Reading a binding site: single and paired changes in a nanobody against prefoldin

The target is the alpha subunit of prefoldin, from Chytridiomycetes, and the stretch used here may be only one domain of it. Prefoldin is a chaperone that captures unfolded proteins and passes them on for folding. The binder is a nanobody, which reaches its target mainly through three loops. No laboratory has tested any of this: the structures, and every effect on binding, come from a model's predictions.

Target sequence: MALTPEVAQKVLTEIQNKIVETSRQLSIVRAQLSTRDREKRVCELTVKELASLDSNTGSYRAVGKMFIQEPLPGLIKELETRKQESEREAKNFERAAGKLERDLNDAQNTWKEIMHRAKPAA
Starting binder sequence: QVKLEESGGGLVQAGGSLRLSCAASGSISDILMVGWFRQAPGKEREFVADIMWNGSSTYYADSVKGRFTIYRDNYKNTVYLQMNSLKPEDTAVYYCNALLLSSGKHYWGQGTQVTVSS

Backbone model:
Amino acid sequence: MALTPEVAQKVLTEIQNKIVETSRQLSIVRAQLSTRDREKRVCELTVKELASLDSNTGSYRAVGKMFIQEPLPGLIKELETRKQESEREAKNFERAAGKLERDLNDAQNTWKEIMHRAKPAA
Amino acid sequence: QVKLEESGGGLVQAGGSLRLSCAASGSISDILMVGWFRQAPGKEREFVADIMWNGSSTYYADSVKGRFTIYRDNYKNTVYLQMNSLKPEDTAVYYCNALLLSSGKHYWGQGTQVTVSS
Repeated sequence: MALTPEVAQKVLTEIQNKIVETSRQLSIVRAQLSTRDREKRVCELTVKELASLDSNTGSYRAVGKMFIQEPLPGLIKELETRKQESEREAKNFERAAGKLERDLNDAQNTWKEIMHRAKPAA
Repeated sequence: QVKLEESGGGLVQAGGSLRLSCAASGSISDILMVGWFRQAPGKEREFVADIMWNGSSTYYADSVKGRFTIYRDNYKNTVYLQMNSLKPEDTAVYYCNALLLSSGKHYWGQGTQVTVSS
């Protein structure tokens, strides 16, 4: 279907607004994903470090009163839970980012197609 | 705060159709994506389909692809799941779900029962 200059301009404006909004959301989602990936890595490293201390606690038990009670195993479990939550949230944002990228690409291709058909109308 | 209200479940014969609705209210600007999950008795909750709240990109589980269609109505802030060619193995409680931009967490509706008889 042939587009009049006025219809083409209105459609191009609507698509441009879609591109801007989709790009804005994608930027936010990528920042959220980066935050969750960073949180996961911190949890992983902390658990690894605490597990190293736990394996070395035998001498503390031999010294007696320096024995550390249940807090280390509970803390490790808590960190593993946080790591798993960060992984799930990252997966959610990663899936959403993929969809936003697809929507953005589709909008950009539509804009380009209309521009090629409409530019002589000026 | 987001609120999700599911409806449209019921009893239907194999080969029939149902349309589920998920109406969102409250802080809907925090919704990034809406989806449907289902849980049959004694089984884990499984993904069915999802759609971007402010877009058109969708995704379907292989088991429902070609039979189910997810779409939304911006005027009613409602996402629909059109279920065609229903099979007894589609019997489950269907949950609407919103992925929130601010938290990356899923907010769940109360669920609606779908029962497909042979």

Residue numbers simply count along each chain as shown, so they differ from standard antibody numbering. The site lies on target helices, in two stretches: K18 to R36 and E89 to D103. It mixes greasy patches (I28, V29, F93, A96, L100) with many charged residues, both basic (K18, R24, R36, R95, K99) and acidic (E21, E89, D103). In the starting design, the binder's first loop meets V29, A96 and K99, the second loop works around K99 and its neighbors, and the third reaches I28, Q32, R36, E89 and N92. Each mutant below is compared with the parent, meaning the best design so far. Try to guess each answer before reading on.

Does the D50N mutant bind the target less or more avidly than the parent? Far less avidly, by prediction, so the parent stays. D50 is in the binder's second loop, where its negative charge forms salt bridges with the target's R95 and K99. With N50 the model finds no binding pose it trusts. Asparagine is similar in size but neutral, so the likely reason is the lost charge pairing.

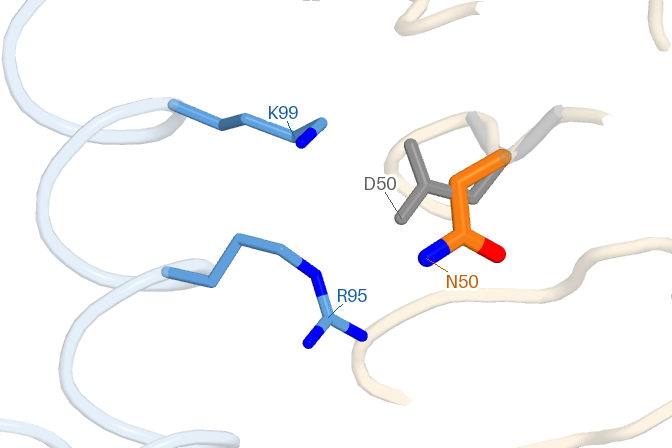
Close-up of D50N laid onto the parent's pose, with the old side chain in gray, the new one in orange and the target's R95 and K99 in blue. Each close-up shows one of several predicted models, with close polar atoms joined by dashes; only those that persist from model to model count as bonds in the text.

Would you keep the M52N mutant or drop it? Keep it; predicted binding improves, and it becomes the new parent. M52, also in the second loop, rests against the target's K99 and L100. N52 still touches K99 and adds a hydrogen bond to the backbone of A96. A polar side chain plausibly suits this spot because it can make that bond, which methionine cannot. Some contacts elsewhere come and go, including the loss of L99's packing on N92.

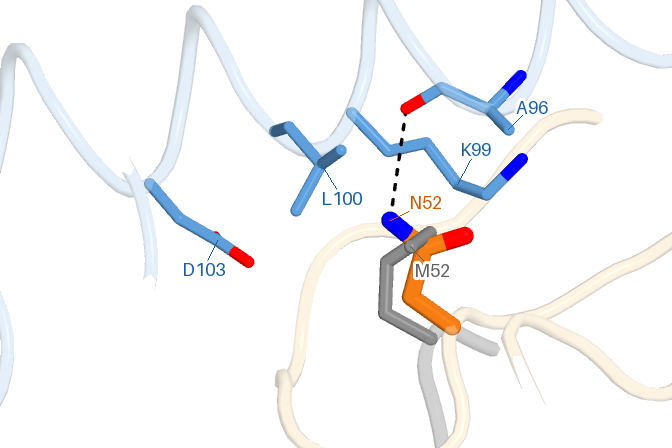
Close-up of M52N, with the target's A96, K99, L100 and D103.

Imagine a version of this binder that differs from the parent only by L32V and M33H, neighbors in the first loop. How does its affinity compare? It is predicted to be far lower, and the parent stays. In the parent, L32 sits against the target's V29, F93 and A96, while M33 touches N92 and A96. The mutant gives no dependable pose. Valine is smaller than leucine and histidine more polar than methionine, so greasy contact may be lost, but the pair cannot show which change does the harm.

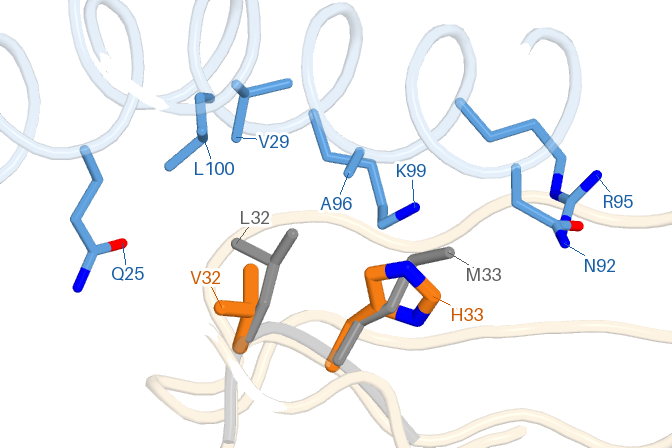
Close-up of L32V and M33H laid onto the parent's pose, with target residues including V29, N92, A96 and K99.

Is the L100G mutant a stronger binder than the parent? No, the prediction is much weaker, and the change is not carried forward. L100 is in the third loop and makes no steady contact with the target; G100 only grazes F93. Around it, D50 loses its packing on R95 and H106 its hydrogen bond to E89. Glycine has no side chain and makes a chain more flexible, so the loop may hold its shape less well.

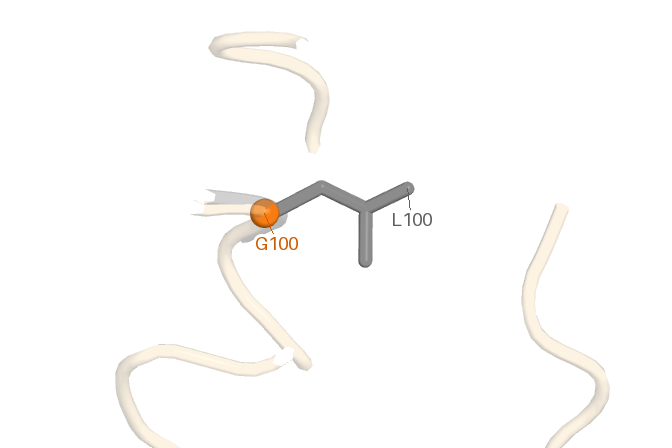
Close-up of L100G in the binder's third loop, where no target residue is close enough to be drawn.

Is binding lost or gained with S103E? It declines sharply in the prediction, and the parent stays. S103, in the third loop, has only a marginal contact with the target's Q32. E103 leaves the model without a credible pose. Glutamate is larger than serine and negatively charged, but the contacts don't show why that should cost so much here.

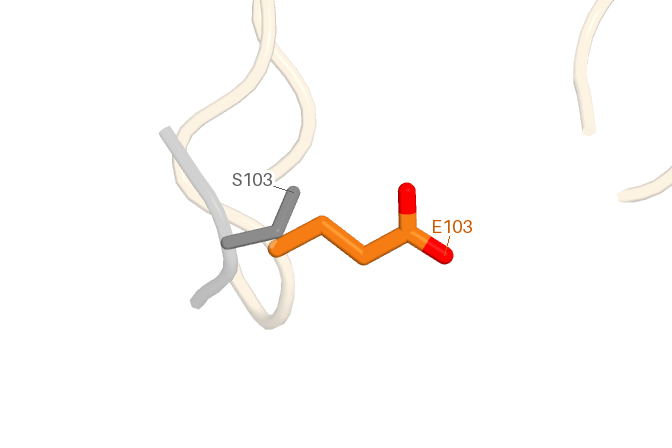
Close-up of S103E laid onto the parent's pose, where no target residue is close enough to be drawn.

Does the S57A mutant bind more or less avidly than the parent? Much less avidly, the model predicts, so S57 remains. This second-loop serine packs on the target's K99 and hydrogen-bonds to D103. A57 keeps neither contact and merely brushes R24. Alanine is about as small as serine but lacks the hydroxyl group, so the missing hydrogen bond is a reasonable suspect.

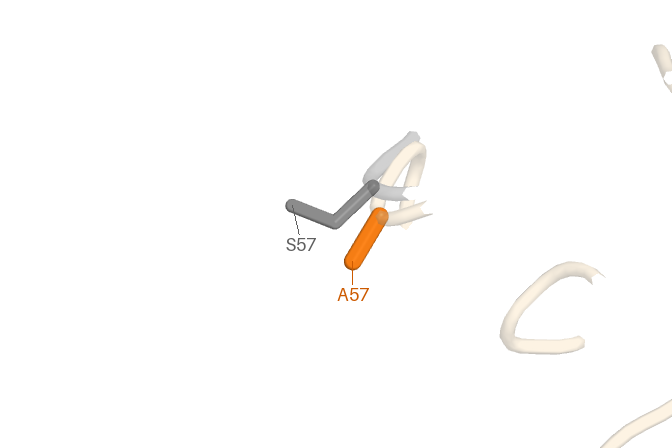
Close-up of S57A, with the parent binder laid onto the mutant's pose and no target residue close enough to be drawn.

Keep the N52Y mutant, or drop it? Drop it; predicted binding suffers badly. The parent's N52 bonds to the backbone of the target's A96 and packs on K99. With Y52, no trustworthy pose emerges. Tyrosine can also form hydrogen bonds, so polarity alone doesn't account for this; its much greater bulk may be what the spot cannot take.

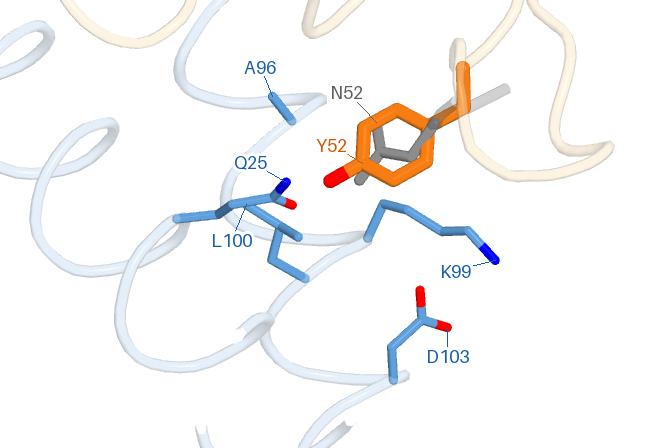
Close-up of N52Y, with the target's Q25, A96, K99, L100 and D103.

Suppose the only difference from the parent is S56G, in the second loop. How does the affinity compare? It is predicted to be lower, though not drastically, and the parent stays. Residue 56 hardly meets the target's D103 either way. Other contacts reshuffle: N52 gains a hydrogen bond to D103, while L32 loses F93 and the binder's F47 loses R95. These gains and losses don't clearly explain the result.

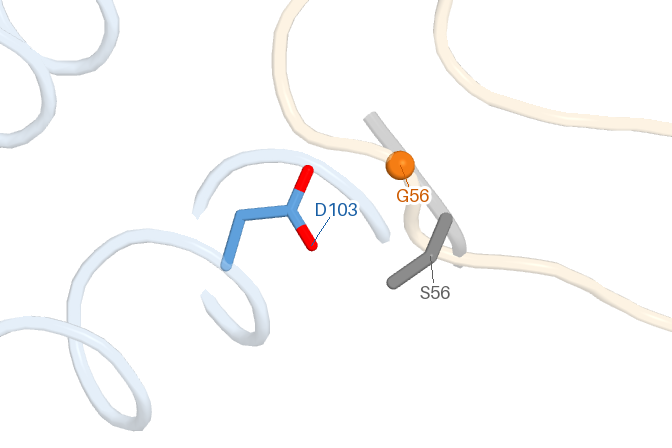
Close-up of S56G, with the target's D103.

Is the L32M mutant a stronger binder than the parent? No, it is predicted to be far weaker, and L32 stays. The leucine nestles against the target's V29, F93 and A96, yet M32 yields no convincing pose. Both side chains are greasy and similar in size, so simple chemistry offers no good explanation for so large a drop.

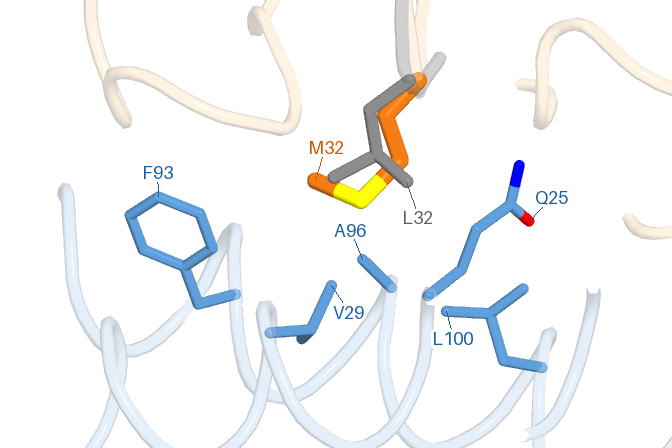
Close-up of L32M, with the target's Q25, V29, F93, A96 and L100.

What happens to binding with L32Q and S57Y together? It falls heavily in the prediction, and neither change is kept. L32 supplies greasy contact with V29, F93 and A96, and S57 packs on K99 and bonds to D103. The double mutant has no reliable pose. Glutamine is polar where leucine is greasy, and tyrosine is far larger than serine; either could be to blame, or both.

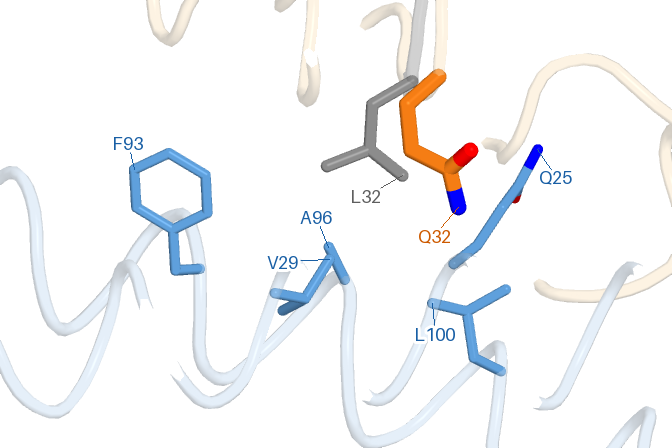
Close-up of L32Q laid onto the parent's pose, with the target's Q25, V29, F93, A96 and L100.

Does N52F make the binder more avid or less? Far less, according to the model, so N52 stays. Its hydrogen bond to the backbone of A96 and its packing on K99 have no confident replacement, because the pose for F52 cannot be trusted. Phenylalanine is bulky and cannot form that side-chain bond. Taken with N52Y, this suggests that a large aromatic ring is unwelcome here.

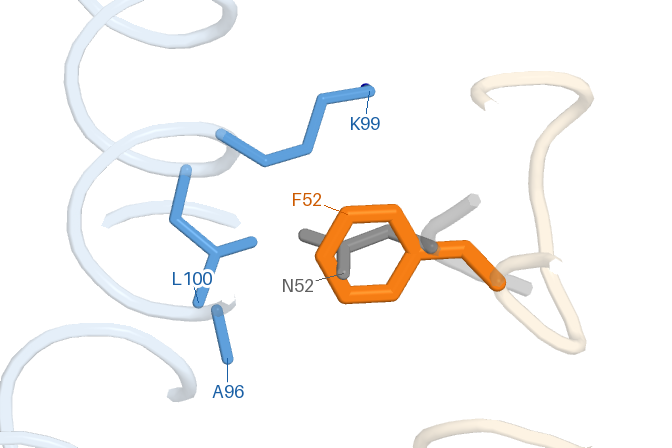
Close-up of N52F, with the target's A96, K99 and L100.

Would you keep or drop the mutant carrying I51Q and S57R, both in the second loop? Drop it; predicted binding is far worse. I51 only skims the target's K99, whereas S57 packs on K99 and bonds to D103. No firm pose survives the two changes. Arginine is much larger than serine and brings a positive charge close to K99, which may hurt, but the share due to I51Q is unknown.

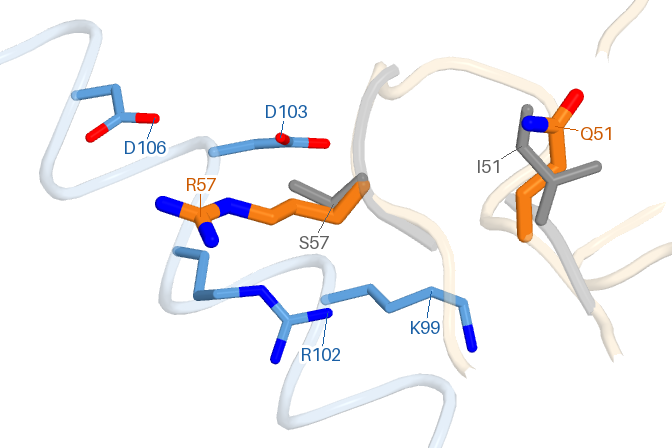
Close-up of S57R and I51Q laid onto the parent's pose, with the target's K99, R102, D103 and D106.

Picture the parent with only M33F changed, in the first loop. Is its affinity higher or lower? Higher, by prediction, and this mutant becomes the new parent. M33 packs on the target's N92 and A96; F33 packs on A96, K99 and L100. The whole pose also shifts: L32 now leans on Q25 instead of V29, F93 and A96, N52 hydrogen-bonds to Q25, and S57 hydrogen-bonds to K18. The gain may therefore come from the new arrangement as much as from the aromatic ring.

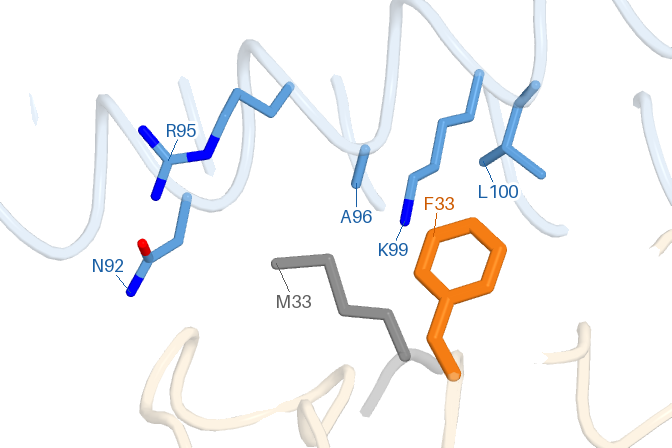
Close-up of M33F, with the target's N92, R95, A96, K99 and L100.

Is the mutant with G55T and S103T stronger than the parent? Yes, it is predicted to be stronger, and both changes are carried forward. G55, in the second loop, has no steady contact, while T55 packs on the target's K18 and E21. In the third loop, residue 103 keeps its backbone hydrogen bond to R36 either way. The new contacts at T55 are a plausible source of the gain, but the changes came together, so the credit can't be assigned.

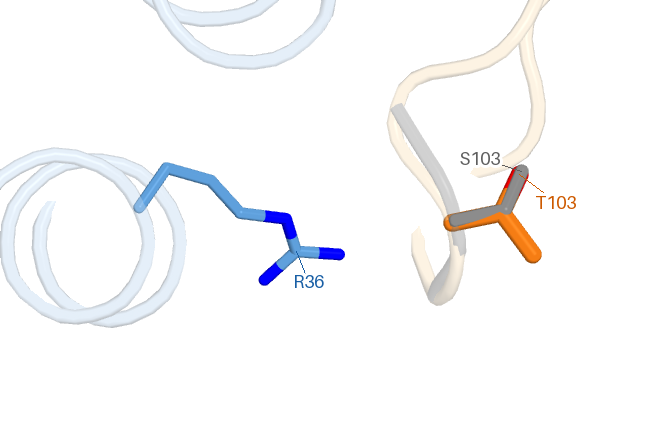
Close-up of S103T, with the target's R36.

Is binding lost with L32F and Y59L? No, it is predicted to hold about level, so the parent stays. F32 touches Q25, V29, A96 and L100, where L32 touches only Q25. Meanwhile L59 keeps K99 but gives up Y59's packing and hydrogen bond with D103. Greasy contact gained in the first loop may offset polar contact lost near the second, though the pair can't prove it.

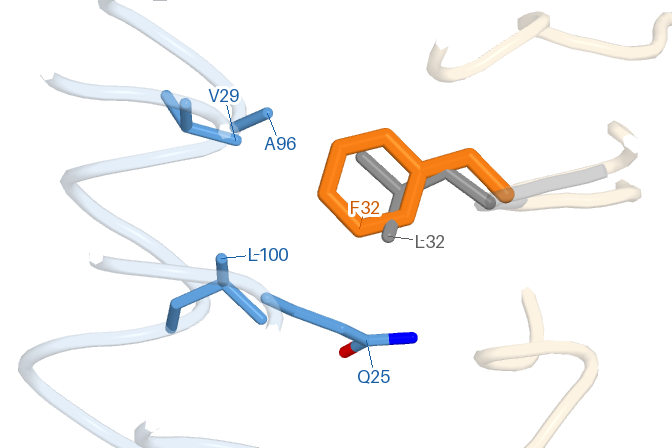
Close-up of L32F, with the target's Q25, V29, A96 and L100.

Does F33T bind more avidly than the parent, or less? Neither; the prediction is roughly equal, and F33 is retained. F33 packs on A96, K99 and L100, while T33 has no steady contact. Y59 gains a hydrogen bond to the backbone of K99, which may compensate. The aromatic ring at 33 is evidently not essential to the predicted binding in this pose.

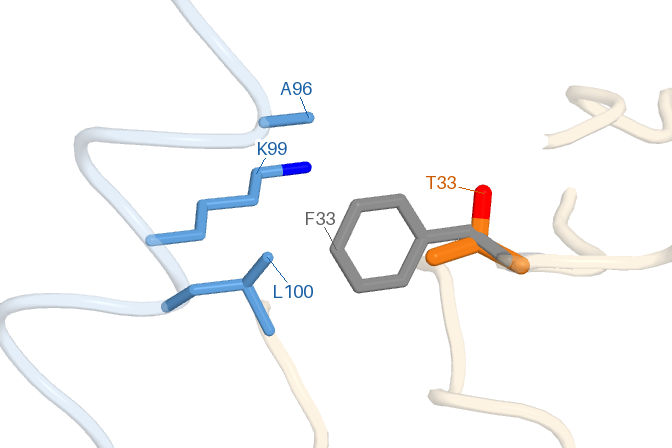
Close-up of F33T, with the target's A96, K99 and L100.

Should the mutant with D50L and G104V be kept or dropped? Dropped; its predicted binding is far worse. D50 holds a salt bridge with the target's K99, and G104, in the third loop, makes a backbone hydrogen bond to N92. The mutant has no pose worth trusting. Leucine cannot pair with a positive charge, which agrees with D50N, but G104V may add harm of its own.

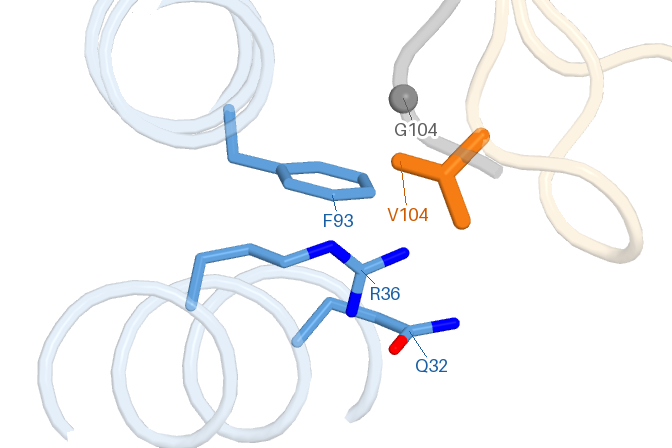
Close-up of G104V laid onto the parent's pose, with the target's Q32, R36 and F93.

The best design overall is therefore the parent left standing, which carries M33F, M52N, G55T and S103T. It is predicted to bind far better than the starting design, with a confidently modelled interface.

Final binder sequence: QVKLEESGGGLVQAGGSLRLSCAASGSISDILFVGWFRQAPGKEREFVADINWNTSSTYYADSVKGRFTIYRDNYKNTVYLQMNSLKPEDTAVYYCNALLLSTGKHYWGQGTQVTVSS

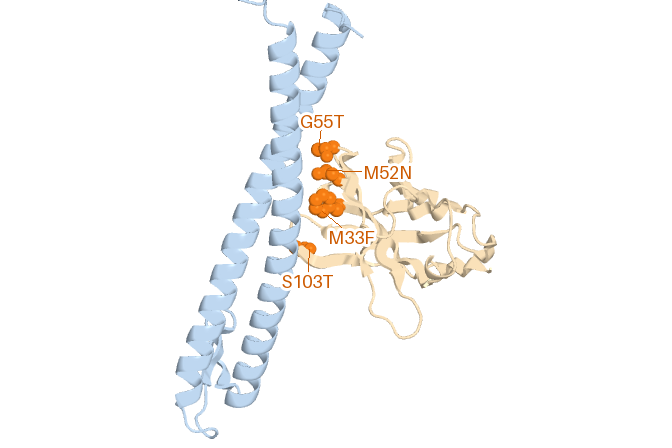
The whole final complex, with the target in pale blue, the binder in pale orange and the side chains that differ from the start as orange spheres.

What does this target want from a binder? The predictions favor a negative charge at position 50, facing the basic K99; both mutants that remove it fall far behind, though one carries a second change. Position 52 favors a compact polar side chain: asparagine outdoes methionine, and both aromatic residues fail. Position 57 favors a small side chain with a hydroxyl group. Alanine alone fails there, and the larger tyrosine and arginine fail in company with other changes.

Position 55 appears to welcome threonine beside K18 and E21, though that gain is shared with S103T. At 103, serine and threonine are both tolerated and glutamate is not. L100 deserves protection from glycine even without steady contact of its own, and S56 is also better left alone.

The first loop calls for more caution. Methionine at 32 does badly in the earlier pose, yet phenylalanine, paired with Y59L, holds level in the later one. At 33, phenylalanine improves on methionine, but threonine then matches it. What suits these positions seems to depend on how the binder sits.

Finally, the third loop of the final design keeps contacts worth preserving: L101 on I28, K105 in a salt bridge with E89, H106 hydrogen-bonded to N92, and backbone hydrogen bonds to Q32, R36 and N92. Apart from G104, changed only alongside D50, these contact residues were never varied, so their importance is inferred from the model's structure alone.